# Designing a minibinder for cobalt-precorrin-6y C15-methyltransferase

The target is cobalt-precorrin-6y C15-methyltransferase from Eubacteriales.

Target sequence: MTKMEIRNTIISYLECEEASYVLDIGAGTGSVSVQIAKQFPHLTVDAIEMTESGIKLIEENAQNHALTTVTAILGKAPLEHLPSKKYDRVYIGGSGSNLTEIMTWLEKSHMEAGTIVVFSVITLESLNAIMSYLESHEQYSQLEGSMIQASRLEPLGRYHYFAPLNPCYVIKCTYGGKNV

Starting binder: MSEDEEREIYRRRARELQRQLRNLKRDLRYAKKELREDPGDKLNRAIARILERMIERHKEIIEEIKELER

Computed backbone of the complex, before any changes:
Amino acid sequence: MTKMEIRNTIISYLECEEASYVLDIGAGTGSVSVQIAKQFPHLTVDAIEMTESGIKLIEENAQNHALTTVTAILGKAPLEHLPSKKYDRVYIGGSGSNLTEIMTWLEKSHMEAGTIVVFSVITLESLNAIMSYLESHEQYSQLEGSMIQASRLEPLGRYHYFAPLNPCYVIKCTYGGKNV
Amino acid sequence: MSEDEEREIYRRRARELQRQLRNLKRDLRYAKKELREDPGDKLNRAIARILERMIERHKEIIEEIKELER
Repeated sequence: MTKMEIRNTIISYLECEEASYVLDIGAGTGSVSVQIAKQFPHLTVDAIEMTESGIKLIEENAQNHALTTVTAILGKAPLEHLPSKKYDRVYIGGSGSNLTEIMTWLEKSHMEAGTIVVFSVITLESLNAIMSYLESHEQYSQLEGSMIQASRLEPLGRYHYFAPLNPCYVIKCTYGGKNV
Repeated sequence: MSEDEEREIYRRRARELQRQLRNLKRDLRYAKKELREDPGDKLNRAIARILERMIERHKEIIEEIKELER
């Protein structure tokens, strides 16, 4: 599950107030997709998740909050059978080793000029792959990012301490279209 | 809460922090490899320094938890 501190940064970077169509790639439990739909009832969210258990959790969470604007989609991006639909916001959580395939697929069929893309990753290798991709592709601009390390207040005996979490890297950019 | 229940909480937290520590060390090794190939990479250098500090802080907290476990 995406931690609150990270999730809030992702949603802030997506600029959801001005959005209409959000694609959530690698949605997991749907915590990002569900929070977006709760906070911004005017927009629709398509959530791609590769596991049946993840799809079930997304649908349960949406139903528990009476949300009708979240669509759970079983699969792993790239998805050839996803209907051709342009999104003005794309969130990619954990791109793994197939970043280039995902980005090429999105550029071909699912993004338009002005689309805001937000990545979140938890390894430096993934961060470097994203930075290398964005730096080598002129279609992306307005690069912003945060390295977020949160610590949670936890009991420790009769005392408390701040238990650190691993860092998360959140990167935001704007897609300029195919022929920039 | 019994002493046995409290000690199990400490063991679970230490294991979680040790898992995080392994991940931080993996990223630091990755950063060092990248810096050997491109020593002028300011991004990887800055992140490596941050990871080193986080690794030391994780080690300190793990030791504090283990002292309370005893």

All structures and outcomes here are computed predictions, plausible but untested by experiment.

## Contacts along the two binder helices

Problem 1. In binder helix 1, R13 hydrogen-bonds to the backbone of target P155. In helix 2, H58 rests on target P164 and L68 on target L156. What do R13L, H58Y and L68I do together?

Solution. The variant ranks far worse than the start, which is kept. No reliable binding position emerges, so the damage cannot be traced to one mutation.

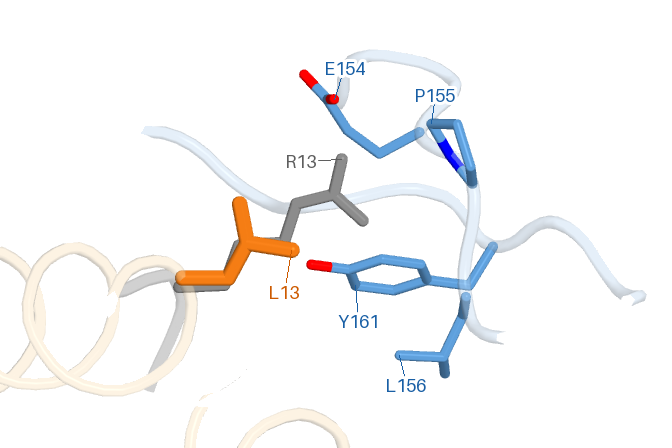
R13L laid onto the earlier design's pose, with the old side chain gray, the new one orange, and target E154, P155, L156 and Y161 blue. Here and below, any dashes link polar atoms that lie close in one sampled model; a bond that most other predictions lack is treated as absent in the text.

Problem 2. On helix 1, binder Q20 hydrogen-bonds to the backbone of target P164 and touches N166, while binder Y30 lies against target L124, E125 and N128. How does Q20V with Y30N fare?

Solution. The pair is predicted to impair binding severely and is dropped. Its placement is uncertain, and losing either the hydrogen-bonding amide or the broad ring could be responsible.

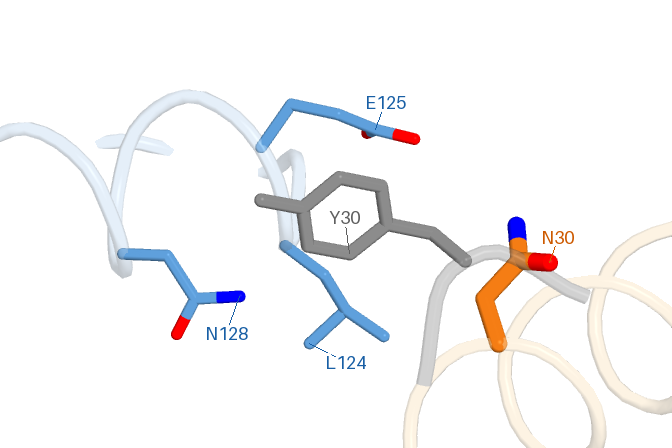
Y30N beside target L124, E125 and N128.

Problem 3. Y30R alone replaces the binder ring covering target L124, E125 and N128 with a long, positive side chain. What happens?

Solution. This also ranks far worse than the start, with no dependable pose. Although arginine could in principle pair with target E125, this helical surface seems to prefer a flat aromatic face.

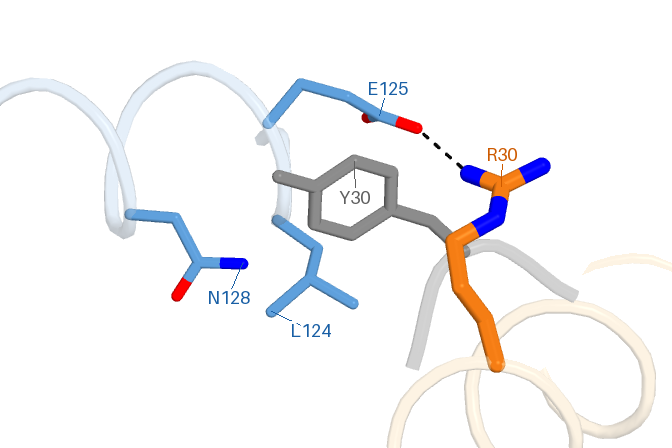
Y30R beside target L124, E125 and N128.

Problem 4. Binder R13 bonds to the backbone of target P155, binder R26 grazes target T123, and M54 in helix 2 meets target Q149 and P167. What follows from R13Y, R26S and M54I?

Solution. Predicted binding diminishes sharply, and the start remains the best design so far. Without a trustworthy complex, contacts cannot explain why.

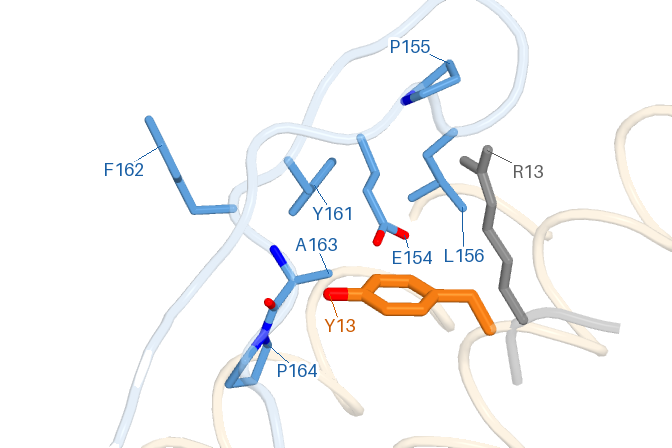
R13Y with target E154, P155, L156, Y161, F162, A163 and P164.

## The target's L124–N128 helix and its strands

Problem 5. Binder N44, in helix 2, hydrogen-bonds to target N128. How does the much larger side chain of N44Y fare there?

Solution. It ranks better, and N44Y is carried forward. Tyrosine still bonds to target N128 and now also presses against it, while binder Y30 gains its own hydrogen bond to that residue. The likely benefit is added contact surface with the polar link intact.

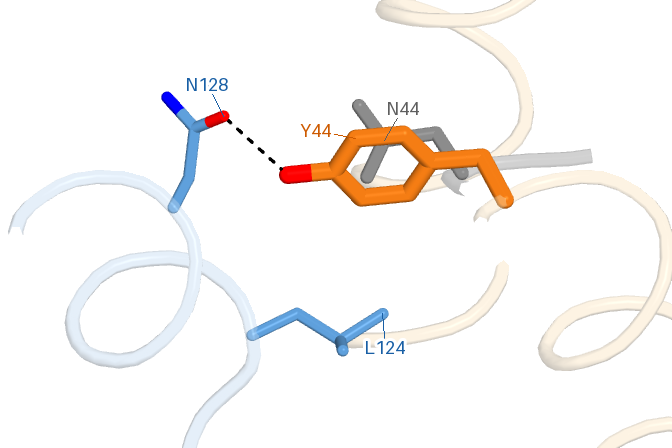
N44Y beside target L124 and N128.

Problem 6. In helix 1, binder N23 brushes target N166, and binder D27 touches target L124 and hydrogen-bonds to its backbone. I50 in helix 2 sits on target M147. What do N23S, D27A and I50M do?

Solution. They rank worse than the N44Y design and are discarded. Binder M50 reaches target P167 as well as M147, and binder L68 picks up target Y159, but S23 has no lasting contact and A27 only skims target L124. Binder R13 loses its backbone bond, and Y30 its hold on target N128. The lost hydrogen bonds may outweigh the added packing.

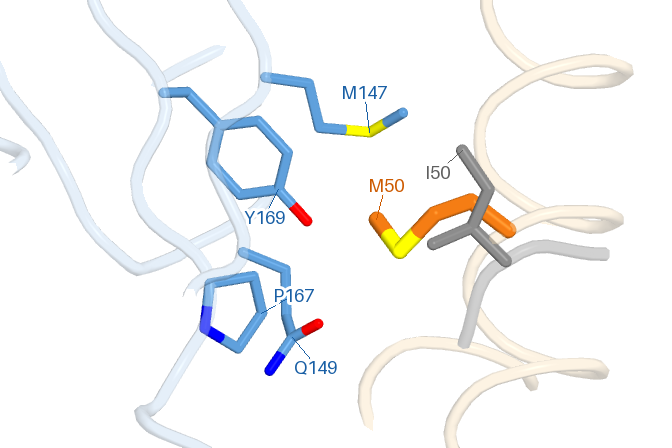
I50M with target M147, Q149, P167 and Y169.

Problem 7. Near the end of helix 2, binder I65 and L68 both lean on target L156. What is the effect of I65R with L68V?

Solution. The pair is predicted to impair binding greatly and is not kept. No convincing pose is found. Placing a charge beside a leucine while shortening a neighbor plausibly disrupts a hydrophobic patch.

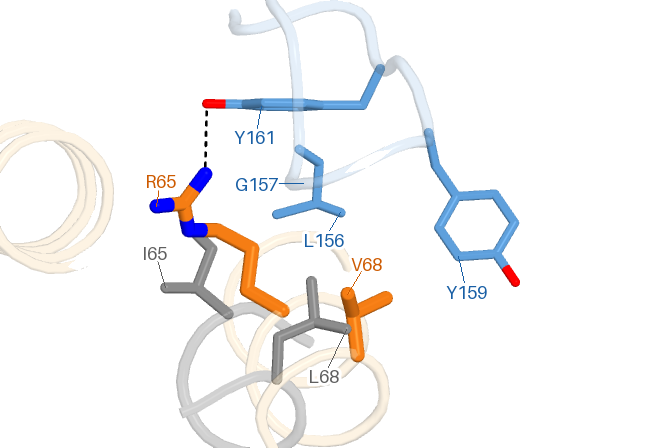
I65R and L68V with target L156, G157, Y159 and Y161.

Problem 8. Binder D27 bonds to the backbone of target L124, a residue that binder A31, one turn along, only just reaches. How do D27M and A31G rank?

Solution. They rank far worse than the N44Y design, and the binder cannot be placed reliably. Methionine lacks aspartate's hydrogen-bonding oxygens and glycine tends to loosen helices, so either could contribute.

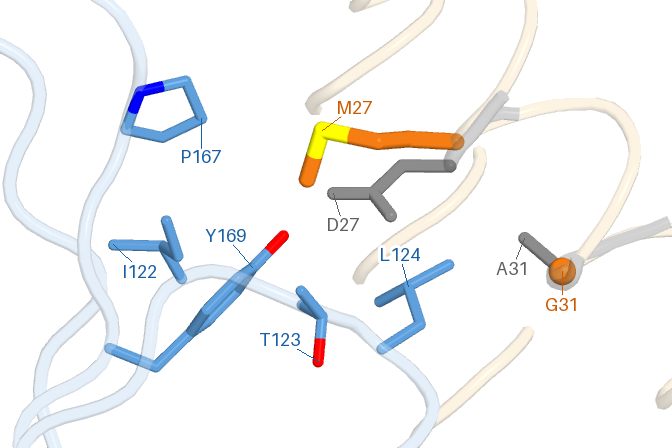
D27M and A31G with target I122, T123, L124, P167 and Y169.

Problem 9. Along binder helix 1, Y10 touches target L156, D27 bonds to target L124, and Y30 covers target L124, E125 and N128, bonding to the last. What comes of Y10F, D27M and Y30D?

Solution. Predicted binding falls steeply, and the set is dropped. There is no clear pose to inspect, but trading the ring at binder position 30 for a negative charge near target E125 is a reasonable suspect.

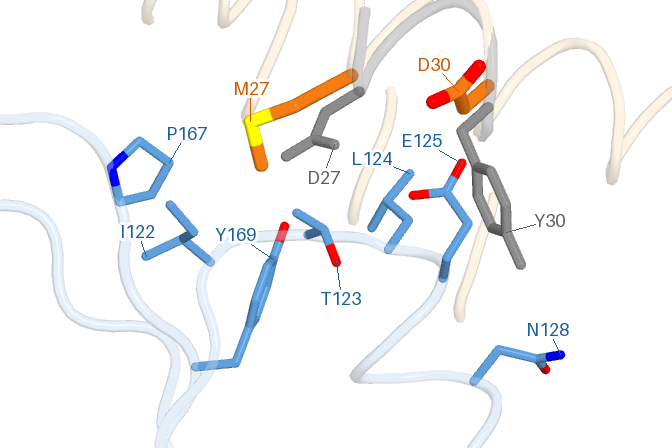
D27M and Y30D with target I122, T123, L124, E125, N128, P167 and Y169.

Problem 10. Binder N23 lightly contacts target N166, while binder I50 and L68 rest on target M147 and L156, respectively. Where do N23K, I50T and L68F leave the design?

Solution. It ranks far worse, with an unresolved pose, so N44Y is still the only mutation kept. The smaller, more polar threonine may suit target M147 poorly, though this trial does not isolate it.

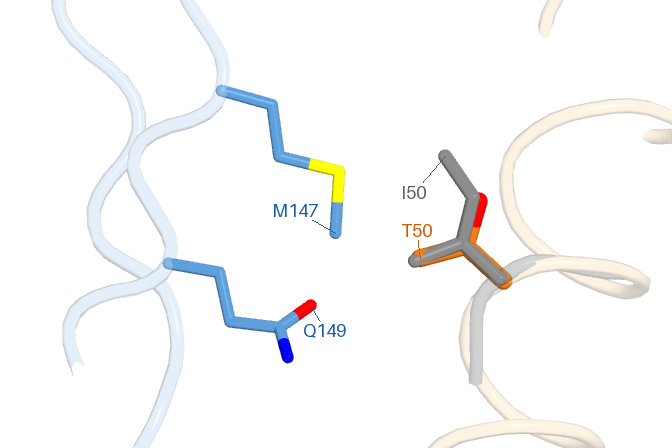
I50T laid onto the earlier design's pose, with target M147 and Q149.

## The middle of binder helix 2

Problem 11. Binder H58 lies against target P164. What does exchanging one ring for another through H58F do?

Solution. The mutation is predicted to boost binding and joins N44Y. F58 stays on target P164, and its nonpolar face probably suits the proline ring better. Elsewhere, binder E6 gains a hydrogen bond to the backbone of target R158, and binder Q20 bonds to target N166 through both side chain and backbone. Binder R13 gives up its bond to target P155.

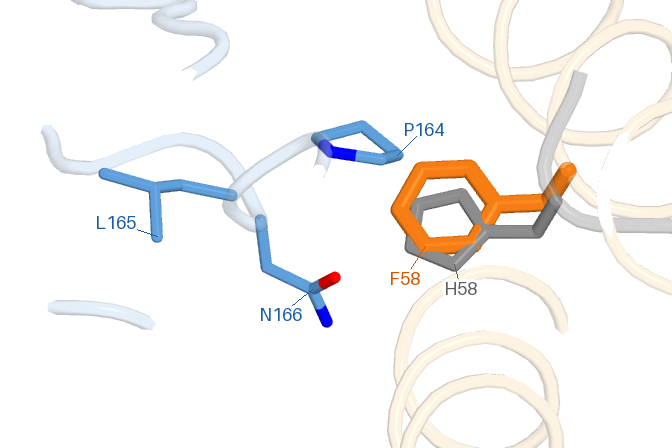
H58F beside target P164, L165 and N166.

Problem 12. The neighboring binder residue, R57, has no consistent contact with the target. How does R57L compare with the best design so far?

Solution. It ranks worse, so arginine stays. Leucine makes no lasting contact either, and the interface does not explain the result. An exposed helix position may simply favor a charged residue.

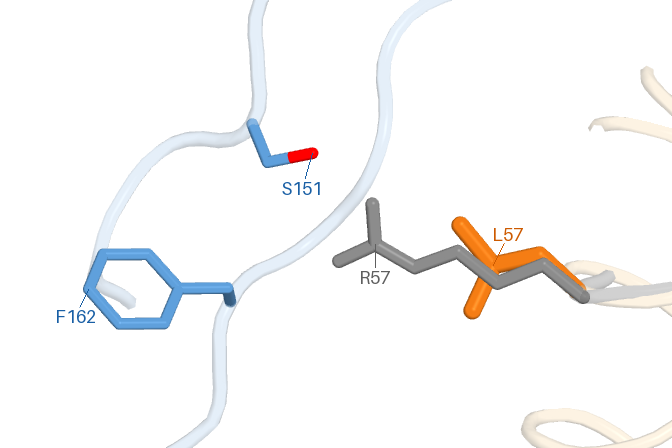
R57L with target S151 and F162.

Problem 13. Binder I50 contacts target M147, and binder M54 contacts target Q149 and P167. What happens with I50D and M54N?

Solution. A large loss of binding is predicted, and neither mutation is kept. No credible complex forms in the prediction. Burying short polar groups against methionine and proline would likely strip away their water with little in return.

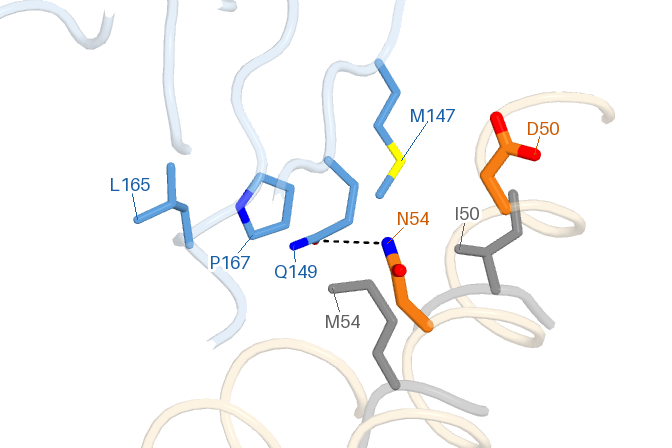
M54N and I50D with target M147, Q149, L165 and P167.

## The target surfaces around T123 and L156

Problem 14. In helix 1, binder N23 grazes target N166, and binder Y30 spans target L124, E125 and N128, hydrogen-bonding to N128. How do N23F and Y30F fare?

Solution. The pair ranks better, and both are carried forward. Binder F23 now lies on target I122 and T123, while F30 keeps tyrosine's packing without its hydrogen bond. This suggests that the ring matters more than the hydroxyl at position 30. The new surface at 23 may supply the gain, but neither mutation is tested alone.

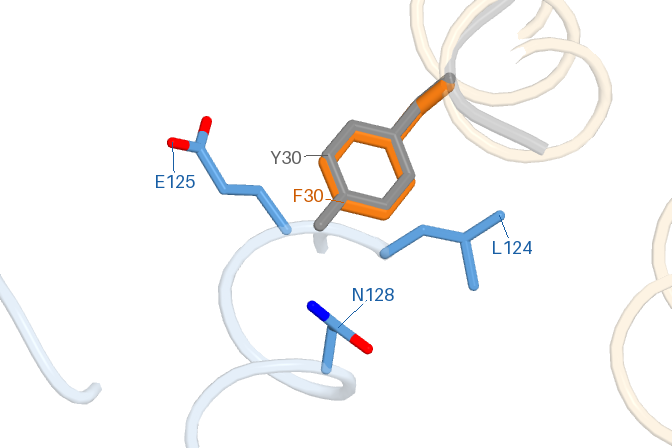
Y30F beside target L124, E125 and N128.

Problem 15. Binder Y10 touches target L156, and binder M54 meets target Q149 and P167. Binder D27 sits against target T123 and L124, bonding to the latter's backbone. What do Y10F, D27Q and M54I do?

Solution. Together they are predicted to improve binding, and all are kept. F10 adds contact with target Y159, and I54 retains only target Q149. Q27 keeps target T123 and the backbone bond, and adds a hydrogen bond to target E125. Binder E6 settles against target G157 and R158. Target N166 gains contact with binder F23 but loses binder L24 and the bond to Q20's backbone.

A neutral amide plausibly suits target E125 better than another acid does, though the credit belongs to the set. Y10F and M54I both appear in earlier losing trials, so a poor combination need not condemn each member.

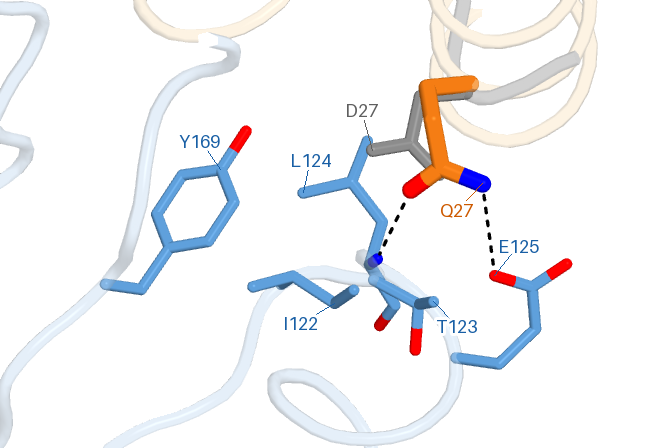
D27Q with target I122, T123, L124, E125 and Y169.

Problem 16. In helix 2, binder I61 rests on target Y161 and P164, while binder E64 has no regular partner on the target. What results from I61V and E64M?

Solution. The ranking is essentially unchanged, and the best design so far stands. V61 keeps both contacts and M64 reaches target L156 and Y161. Binder L24 and F58 also pick up target N166 and L165, respectively. The contacts do not explain why this extra packing brings no advantage.

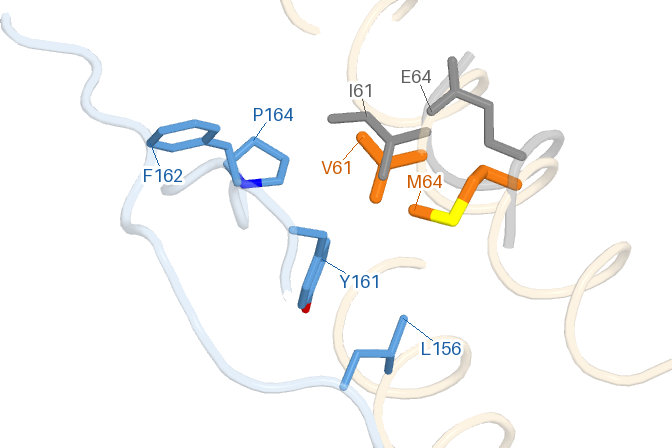
I61V and E64M with target L156, Y161, F162 and P164.

Problem 17. Binder F23 covers target T123 and N166, binder E34 skims target N128, and binder L68 now lies on target Y159. How do F23G, E34D and L68Y rank?

Solution. They rank far worse and are discarded. Y68 still meets target Y159, but G23 and D34 make no persistent contact, and binder E6 stops packing against target R158. Replacing a well-seated ring with helix-loosening glycine is a likely cause, though not an isolated one.

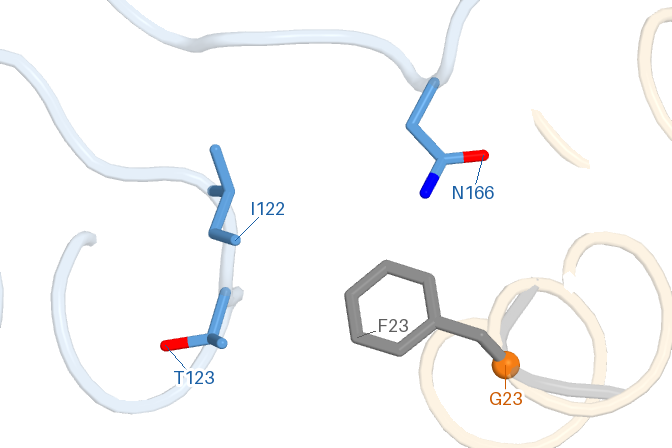
F23G with target I122, T123 and N166.

## The whole interface

The best design overall comes from trial 15 and carries Y10F, N23F, D27Q, Y30F, N44Y, M54I and H58F. It ranks far better than the start, and its interface is predicted with confidence.

Final binder: MSEDEEREIFRRRARELQRQLRFLKRQLRFAKKELREDPGDKLYRAIARILERIIERFKEIIEEIKELER

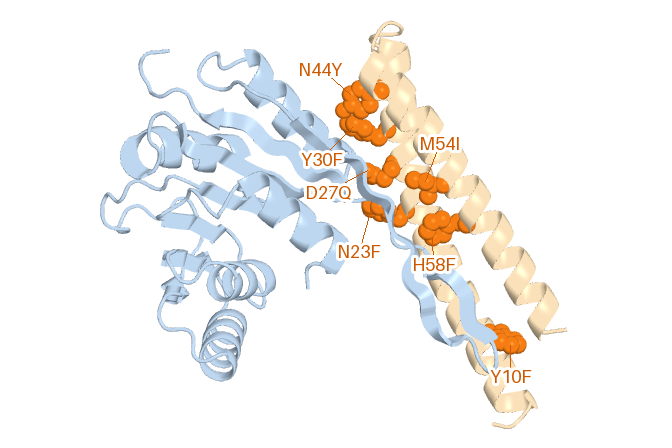
The final complex, with the target pale blue, the binder pale orange, and side chains that differ from the start as orange spheres.

Around the target's T123–N128 stretch, the predictions favor aromatic side chains at binder positions 23, 30 and 44, with tyrosine at 44 both packing and bonding. At binder position 27 they favor a polar group that can bond to the backbone of target L124, and glutamine also reaches target E125.

Across the center, they favor phenylalanine at binder position 58 against target P164, supported by nonpolar residues at 17, 24, 47, 50, 54 and 61 and by the hydrogen bonds of Q20. At the other end, binder F10, I65 and L68 cover the target's L156 and Y159 patch, while binder E6 and R13 form salt bridges with target R158 and E154, respectively.

Single mutations argue against arginine at binder position 30 and leucine at 57. Less certainly, since the evidence comes from combinations, the predictions disfavor small polar residues at 30, 50 and 54, nonpolar ones at 27, a charge at 65, glycine within helix 1, and replacing R13, Q20 or L68.